Biochemist: The target is the transcriptional coactivator p15 (PC4) C-terminal domain-containing protein from Burkholderiaceae.

Target sequence: MTMAASIPPKFLDLQKNARERLRIHVKEYKGLTYVDLRVWFVAEDGEYVPSSKGVMLKPGHVVEVAQGLLLASQAADPTGAS

Starting minibinder: DNSLFIDVFIKAVKLIVATLEKKPDKRKKALDELEKDLEKVAKTSKDNPELKKEIAAMASAAVKVLKEKGQDKLAKRLEKEIKKLLSN

Predicted starting complex, target first:
Amino acid sequence: MTMAASIPPKFLDLQKNARERLRIHVKEYKGLTYVDLRVWFVAEDGEYVPSSKGVMLKPGHVVEVAQGLLLASQAADPTGAS
Amino acid sequence: DNSLFIDVFIKAVKLIVATLEKKPDKRKKALDELEKDLEKVAKTSKDNPELKKEIAAMASAAVKVLKEKGQDKLAKRLEKEIKKLLSN
Repeated sequence: MTMAASIPPKFLDLQKNARERLRIHVKEYKGLTYVDLRVWFVAEDGEYVPSSKGVMLKPGHVVEVAQGLLLASQAADPTGAS
Repeated sequence: DNSLFIDVFIKAVKLIVATLEKKPDKRKKALDELEKDLEKVAKTSKDNPELKKEIAAMASAAVKVLKEKGQDKLAKRLEKEIKKLLSN
């Protein structure tokens, strides 16, 4: 496997079920940085391919979405042991 | 198996994005889809209160954004569905 450098960085990779994973990738398109949040599923050849289940975050919204998720994480752990 | 958690997570993010984009049709569609997932959780995870609490927290993140962006009616609607999830 000599192609790791050509693969977009993967900031999250969670197992959804036996055949699906939730992934977050950073994608650059025409000089802009997008964040793709998407389910990937195992294809017939054993490799994961992206599905239609996901959302692409535009550059202007990444911070607001991240802040909303952080606040939700803090509410789910009210002990604040961080 | 994290299918229900991840389905709700994606729908909550979609609702947040549609609200930030100020796109009423997408926002309403995303809310409908999230509410369907919450009903599925209530029906299929009756014996898993920890999952319900985590899912309620994620949906509550969307409620907060809806309120901050002036969508009080939709926020109230989603809060009602979260309460139903937690009470069952």

Structural biologist: All the structures and binding effects we discuss are computed, not measured.

Biochemist: What do the binder mutations I10V and V13N do?

Structural biologist: The predicted effect is strongly negative, with no reliable placement of the binder. In its first helix, Ile10 rests on the target's Leu22, and Val13 on target Leu37, Val55 and Val65. Shortening one and making the other polar probably weakens this hydrophobic cluster. The starting design remains the baseline.

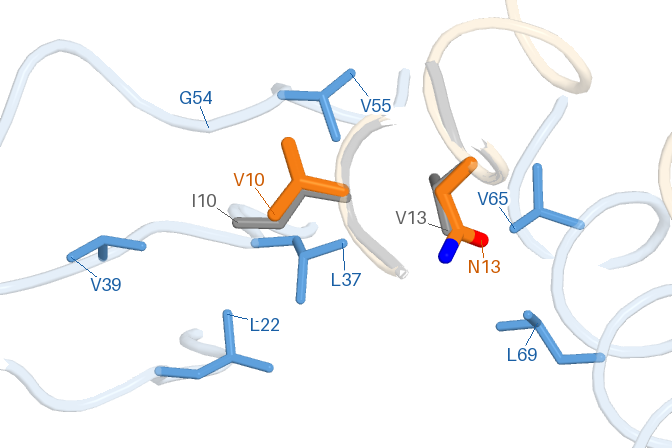
V13N and I10V, overlaid on the baseline pose, with old side chains gray, new ones orange and target residues, including Leu22, Leu37 and Val55, blue. In every panel, a dashed line is a polar contact in that particular model; a bond that most other predictions lack is treated as absent in the text.

Biochemist: How about K23H with K69Y?

Structural biologist: Their predicted effect is negative. The binder's loop residue Lys23 sits near the like-charged target Lys58, while its Lys69, in helix three, grazes target Glu64. Histidine might ease repulsion and tyrosine forfeit an attraction, but the new pose is too uncertain to tell.

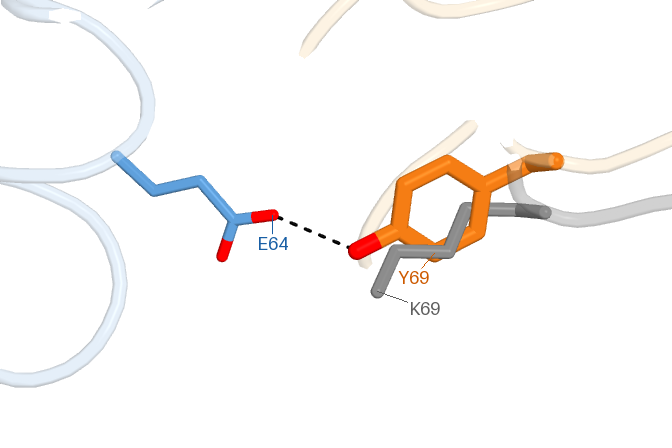
K69Y beside target Glu64.

Biochemist: And I6D with D7F?

Structural biologist: The predicted effect is heavily negative, and docking becomes uncertain. Binder Ile6 lies against target Leu14, Lys16 and Leu22, and binder Asp7 forms a salt bridge with that lysine. The pair puts charge among leucines and removes the bridge; either could hurt.

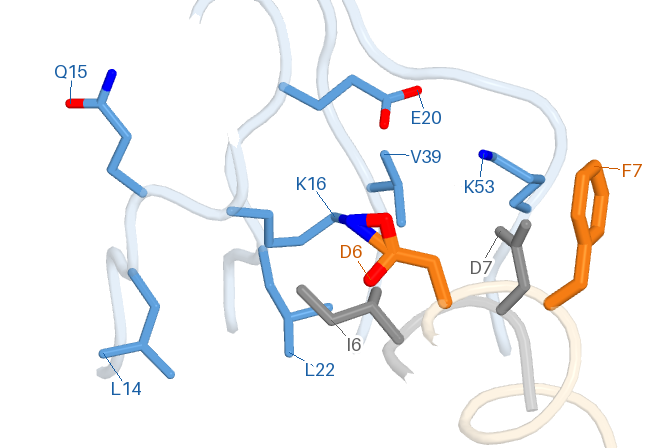
I6D and D7F near target Leu14, Lys16 and Leu22.

Biochemist: What happens with N2L and I10V?

Structural biologist: They have a negative predicted effect and leave the pose unresolved. Binder Asn2, in the opening loop, hydrogen-bonds to the backbone of target Gln15 and Lys16. Leucine's side chain cannot hydrogen-bond, and valine has less reach toward target Leu22.

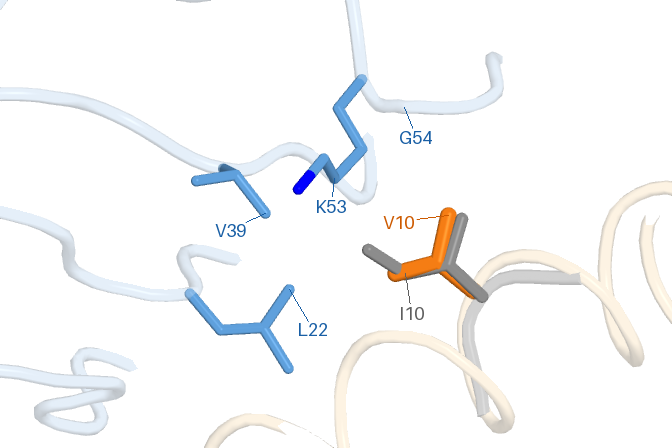
I10V near target Leu22 and Val39.

Biochemist: K14M with E21I?

Structural biologist: The predicted effect is sharply negative, without a dependable pose. Along helix one, Lys14 leans on target Val55, while Glu21 touches target His61 and pairs with target Lys58. Both replacements remove charge, possibly a poor trade at the interface's edge.

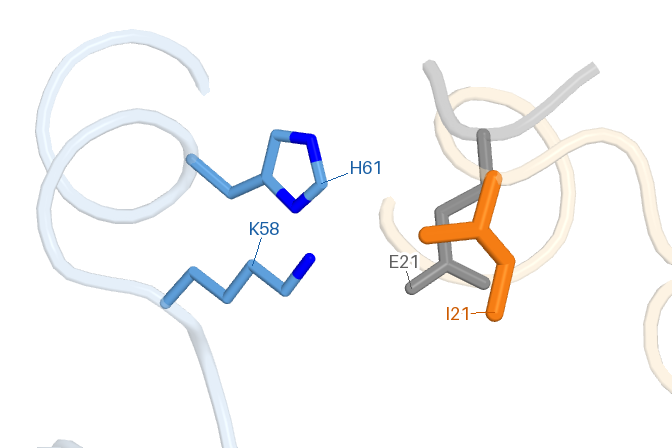
E21I beside target Lys58 and His61.

Biochemist: What comes of I6Q and K64M?

Structural biologist: A large negative predicted effect, with the binder's placement in doubt. Its Lys64, in helix three, only brushes target Leu71. Glutamine, like aspartate earlier, brings polarity to Ile6's nonpolar seat, which I suspect matters, though neither is tested alone.

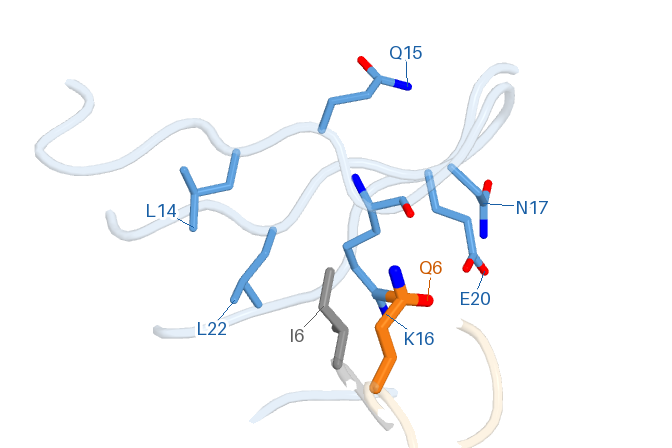
I6Q near target Leu14, Lys16 and Leu22.

Biochemist: Suppose we take D7W and A61F.

Structural biologist: The predicted effect is very negative, and no trustworthy pose emerges. Tryptophan cannot keep the salt bridge to target Lys16. Binder Ala61 skims Gly68 and Ala72 on a target helix, where a ring may not fit.

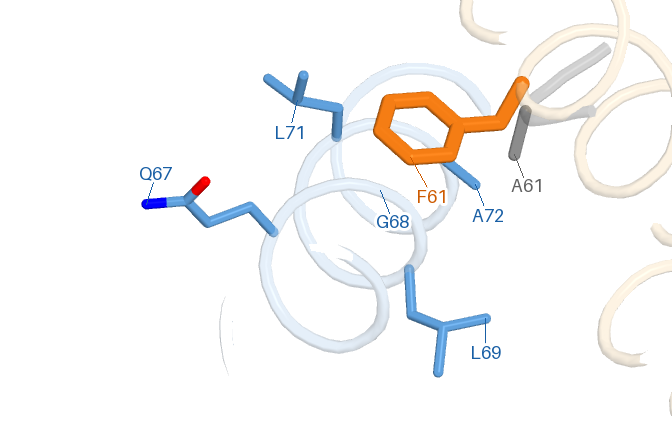
A61F, overlaid on the baseline pose, near target Gly68 and Ala72.

Biochemist: And N2Y with K14H?

Structural biologist: Strongly negative in predicted effect, with an unsettled pose. Tyrosine may disturb the binder's hydrogen bonds to target Gln15 and Lys16, and histidine lacks the flexible stem that lysine lays against target Val55.

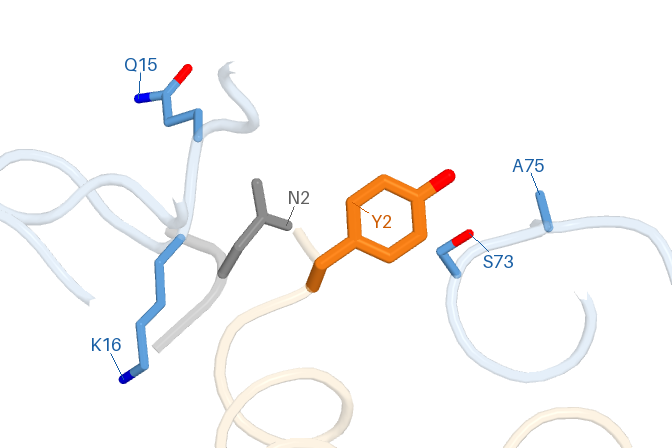
N2Y near target Gln15 and Lys16.

Biochemist: What about D1N with F9V?

Structural biologist: The predicted effect is neutral. Binder Asp1 grazes target Lys16 and Asn17, and binder Phe9 nestles against target Leu22, Leu37 and Leu69; neither replacement keeps steady contact. Hydrogen bonds from the binder's Asn2 and Ser3 are lost or rearranged, while its Met58 reaches target Ala72, perhaps compensating. The baseline stays.

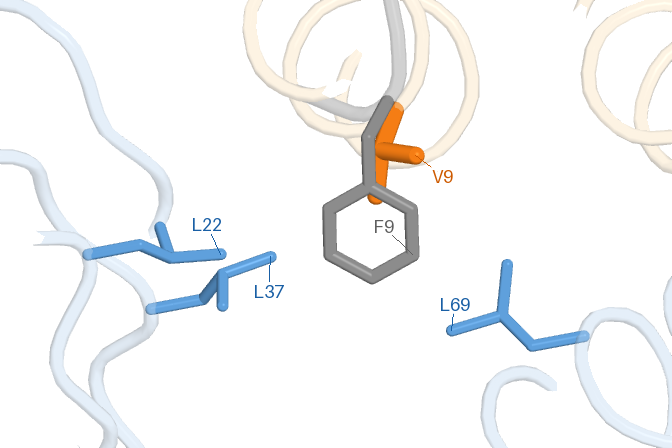
F9V facing target Leu22, Leu37 and Leu69.

Biochemist: N2E and V13A?

Structural biologist: Here the predicted effect is severely negative, and the pose is unreliable. Glutamate's side chain cannot donate hydrogen bonds as binder Asn2's can. Alanine, like asparagine before, probably fills the hydrophobic space by target Leu37, Val55 and Val65 less well than valine.

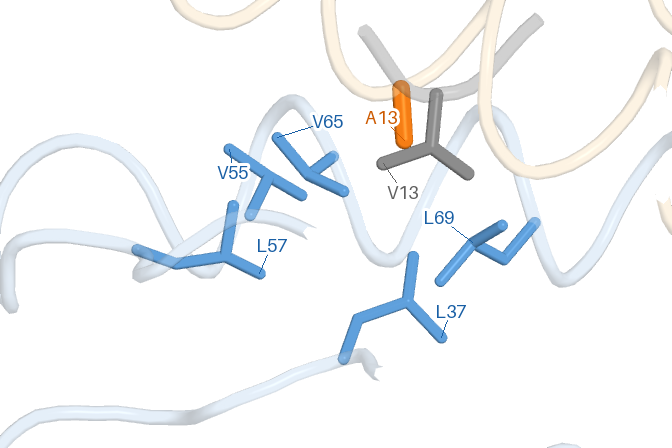
V13A facing target Leu37, Val55 and Val65.

Biochemist: How do K14Y and L20F fare?

Structural biologist: Their predicted effect is negative, with no clear docking. In helix one, Lys14 meets target Val55, and Leu20 meets target His61 and Glu64. Rigid rings may fit these surfaces poorly.

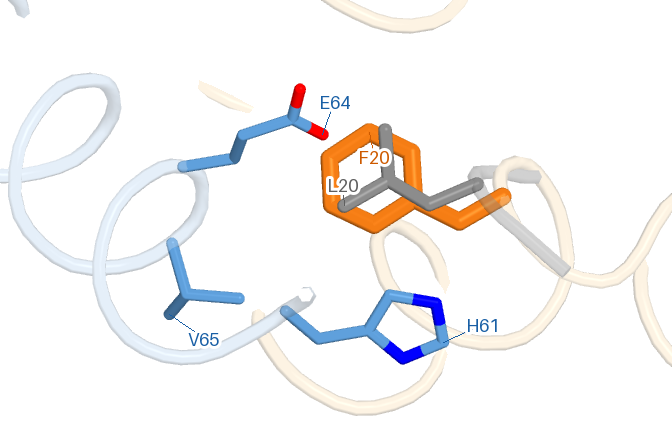
L20F near target His61 and Glu64.

Biochemist: And S3Y with V17L?

Structural biologist: The predicted effect is large and negative, leaving the pose in doubt. Binder Ser3 hydrogen-bonds to target Lys16 and Asn17, and binder Val17 contacts target Val55. Both replacements are larger and could crowd a close fit.

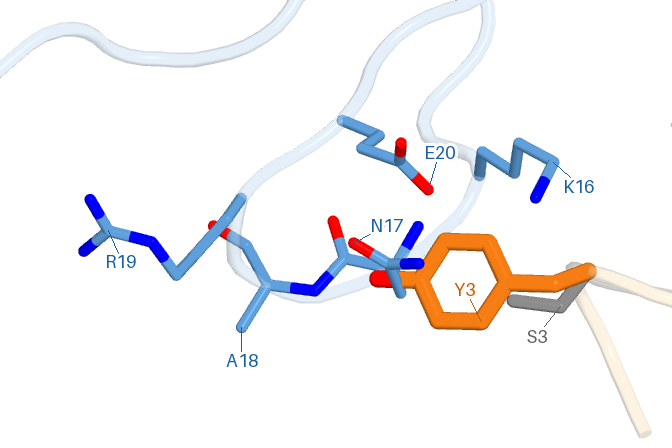
S3Y, overlaid on the baseline pose, near target Lys16 and Asn17.

Biochemist: What does a round with I10L and L20M give?

Structural biologist: No appreciable predicted effect. Binder Leu10 keeps target Leu22 and adds target Leu37, while binder Met20 retains target His61 and Glu64. Similar-sized hydrophobic residues seem tolerated, but we keep the starting design.

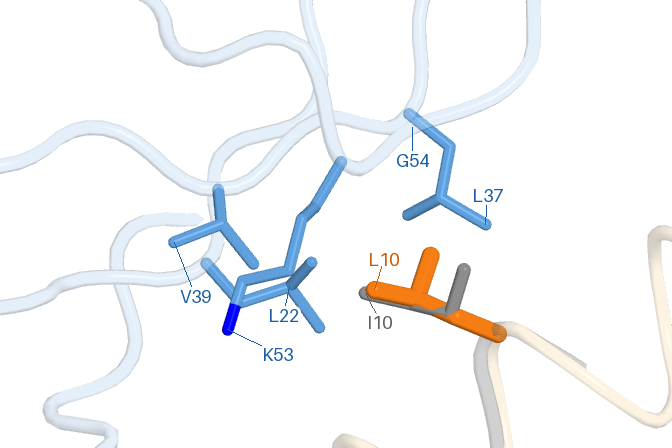
I10L near target Leu22 and Leu37.

Biochemist: K14P with E21D?

Structural biologist: The predicted effect is negative, and the placement is uncertain. Proline may kink the binder's first helix beside target Val55. Aspartate keeps the charge but has less reach toward target Lys58 and His61.

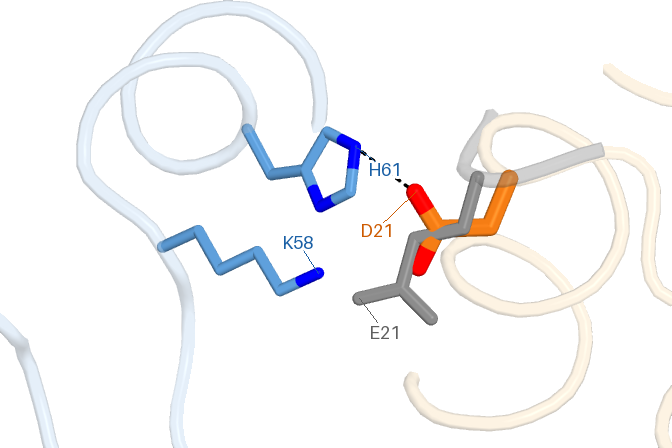
E21D near target Lys58 and His61.

Biochemist: What about A57I and S60T?

Structural biologist: The predicted effect is positive. In helix three, Ala57 touches target Ala76 and Ser60 has no lasting partner. Now Ile57 meets target Ala72 and Ser73, and Thr60 also reaches Ala72. The binder's Ile16 gains target Val65 and its Ala61 settles against target Gly68, although its Glu21 loses the bridge to target Lys58. Branched side chains plausibly cover the target's small helical residues better. This becomes the baseline.

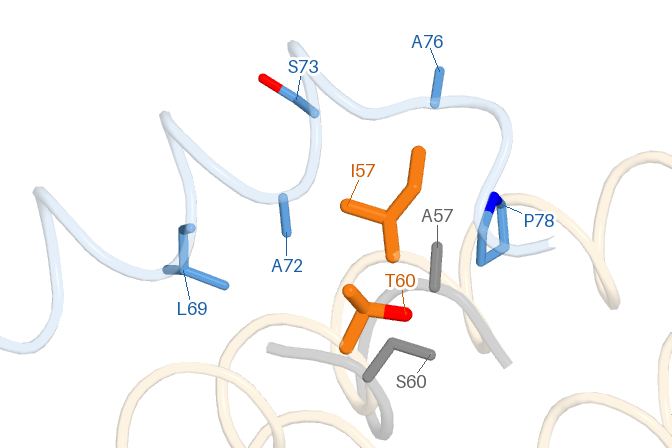
A57I and S60T near target Ala72, Ser73 and Ala76.

Biochemist: On that baseline, what do K11A and E79Q do?

Structural biologist: Their predicted effect is strongly negative, with no secure pose. Neither Lys11 in binder helix one nor Glu79 in helix four steadily touches the target, so the contacts don't explain it. We keep the baseline.

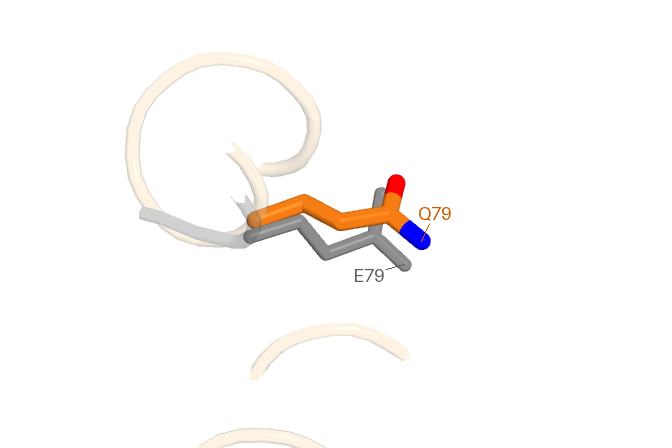
E79Q, overlaid on the baseline pose, with no target residue close enough to draw.

Biochemist: And K64I with E68K?

Structural biologist: They have a positive predicted effect. In helix three, Lys64 contacts target Leu71, and isoleucine adds target Ala72. Binder Glu68 sits near the like-charged target Glu64, and lysine turns that repulsion into a salt bridge. Either could contribute, and both join the baseline.

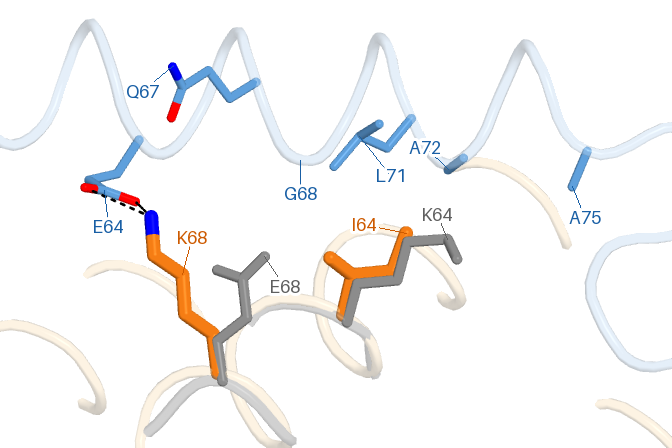
K64I and E68K near target Glu64, Leu71 and Ala72.

Biochemist: How about L20I with I57M?

Structural biologist: The predicted effect is negative. Binder Ile20 still meets target His61 and Glu64, binder Met57 still meets target Ala72 and Ser73, and binder Lys69 even gains a salt bridge to Glu64. Those contacts don't account for the decline, and neither mutation is kept.

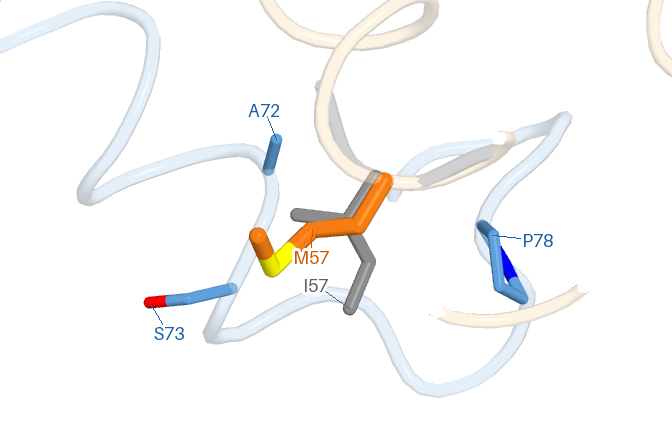
I57M near target Ala72 and Ser73.

Biochemist: Which design is best overall?

Structural biologist: The one carrying A57I, S60T, K64I and E68K. Its predicted binding is far better than the start's, and its interface is confidently modelled.

Final sequence: DNSLFIDVFIKAVKLIVATLEKKPDKRKKALDELEKDLEKVAKTSKDNPELKKEIAIMATAAVIVLKKKGQDKLAKRLEKEIKKLLSN

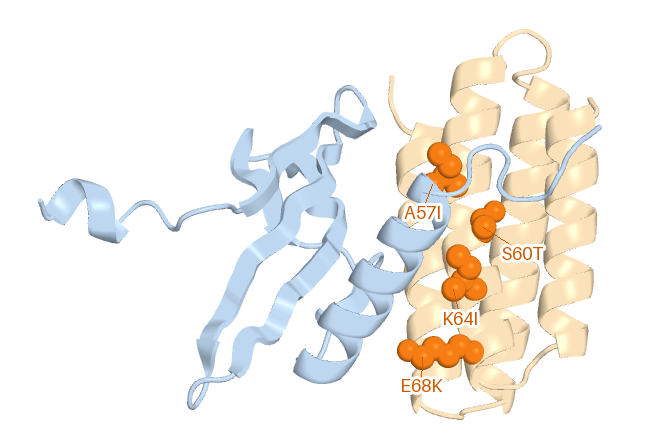
The final complex, with the target pale blue, the binder pale orange and the changed side chains as orange spheres.

Biochemist: So what does this target want?

Structural biologist: The predictions favor aliphatic residues at binder positions 6, 10, 13 and 17, covering the target's strand residues Leu14, Leu22, Leu37 and Val55, with leucine or methionine at 20. Phe9 joins that cluster but may be dispensable. The binder's Asn2, Ser3 and Asp7 supply polar contacts around target Lys16.

In helix three, they favor branched residues at 57, 60 and 64 against target Ala72 and its neighbors, a small residue at 61, and lysine at 68 opposite target Glu64.

They disfavor polar or smaller residues at 6 and 13, new rings at tight contacts, proline in helix one, and replacing Lys14 or neutralizing Lys11 and Glu79. Because every mutation comes paired, each single-position preference remains an inference.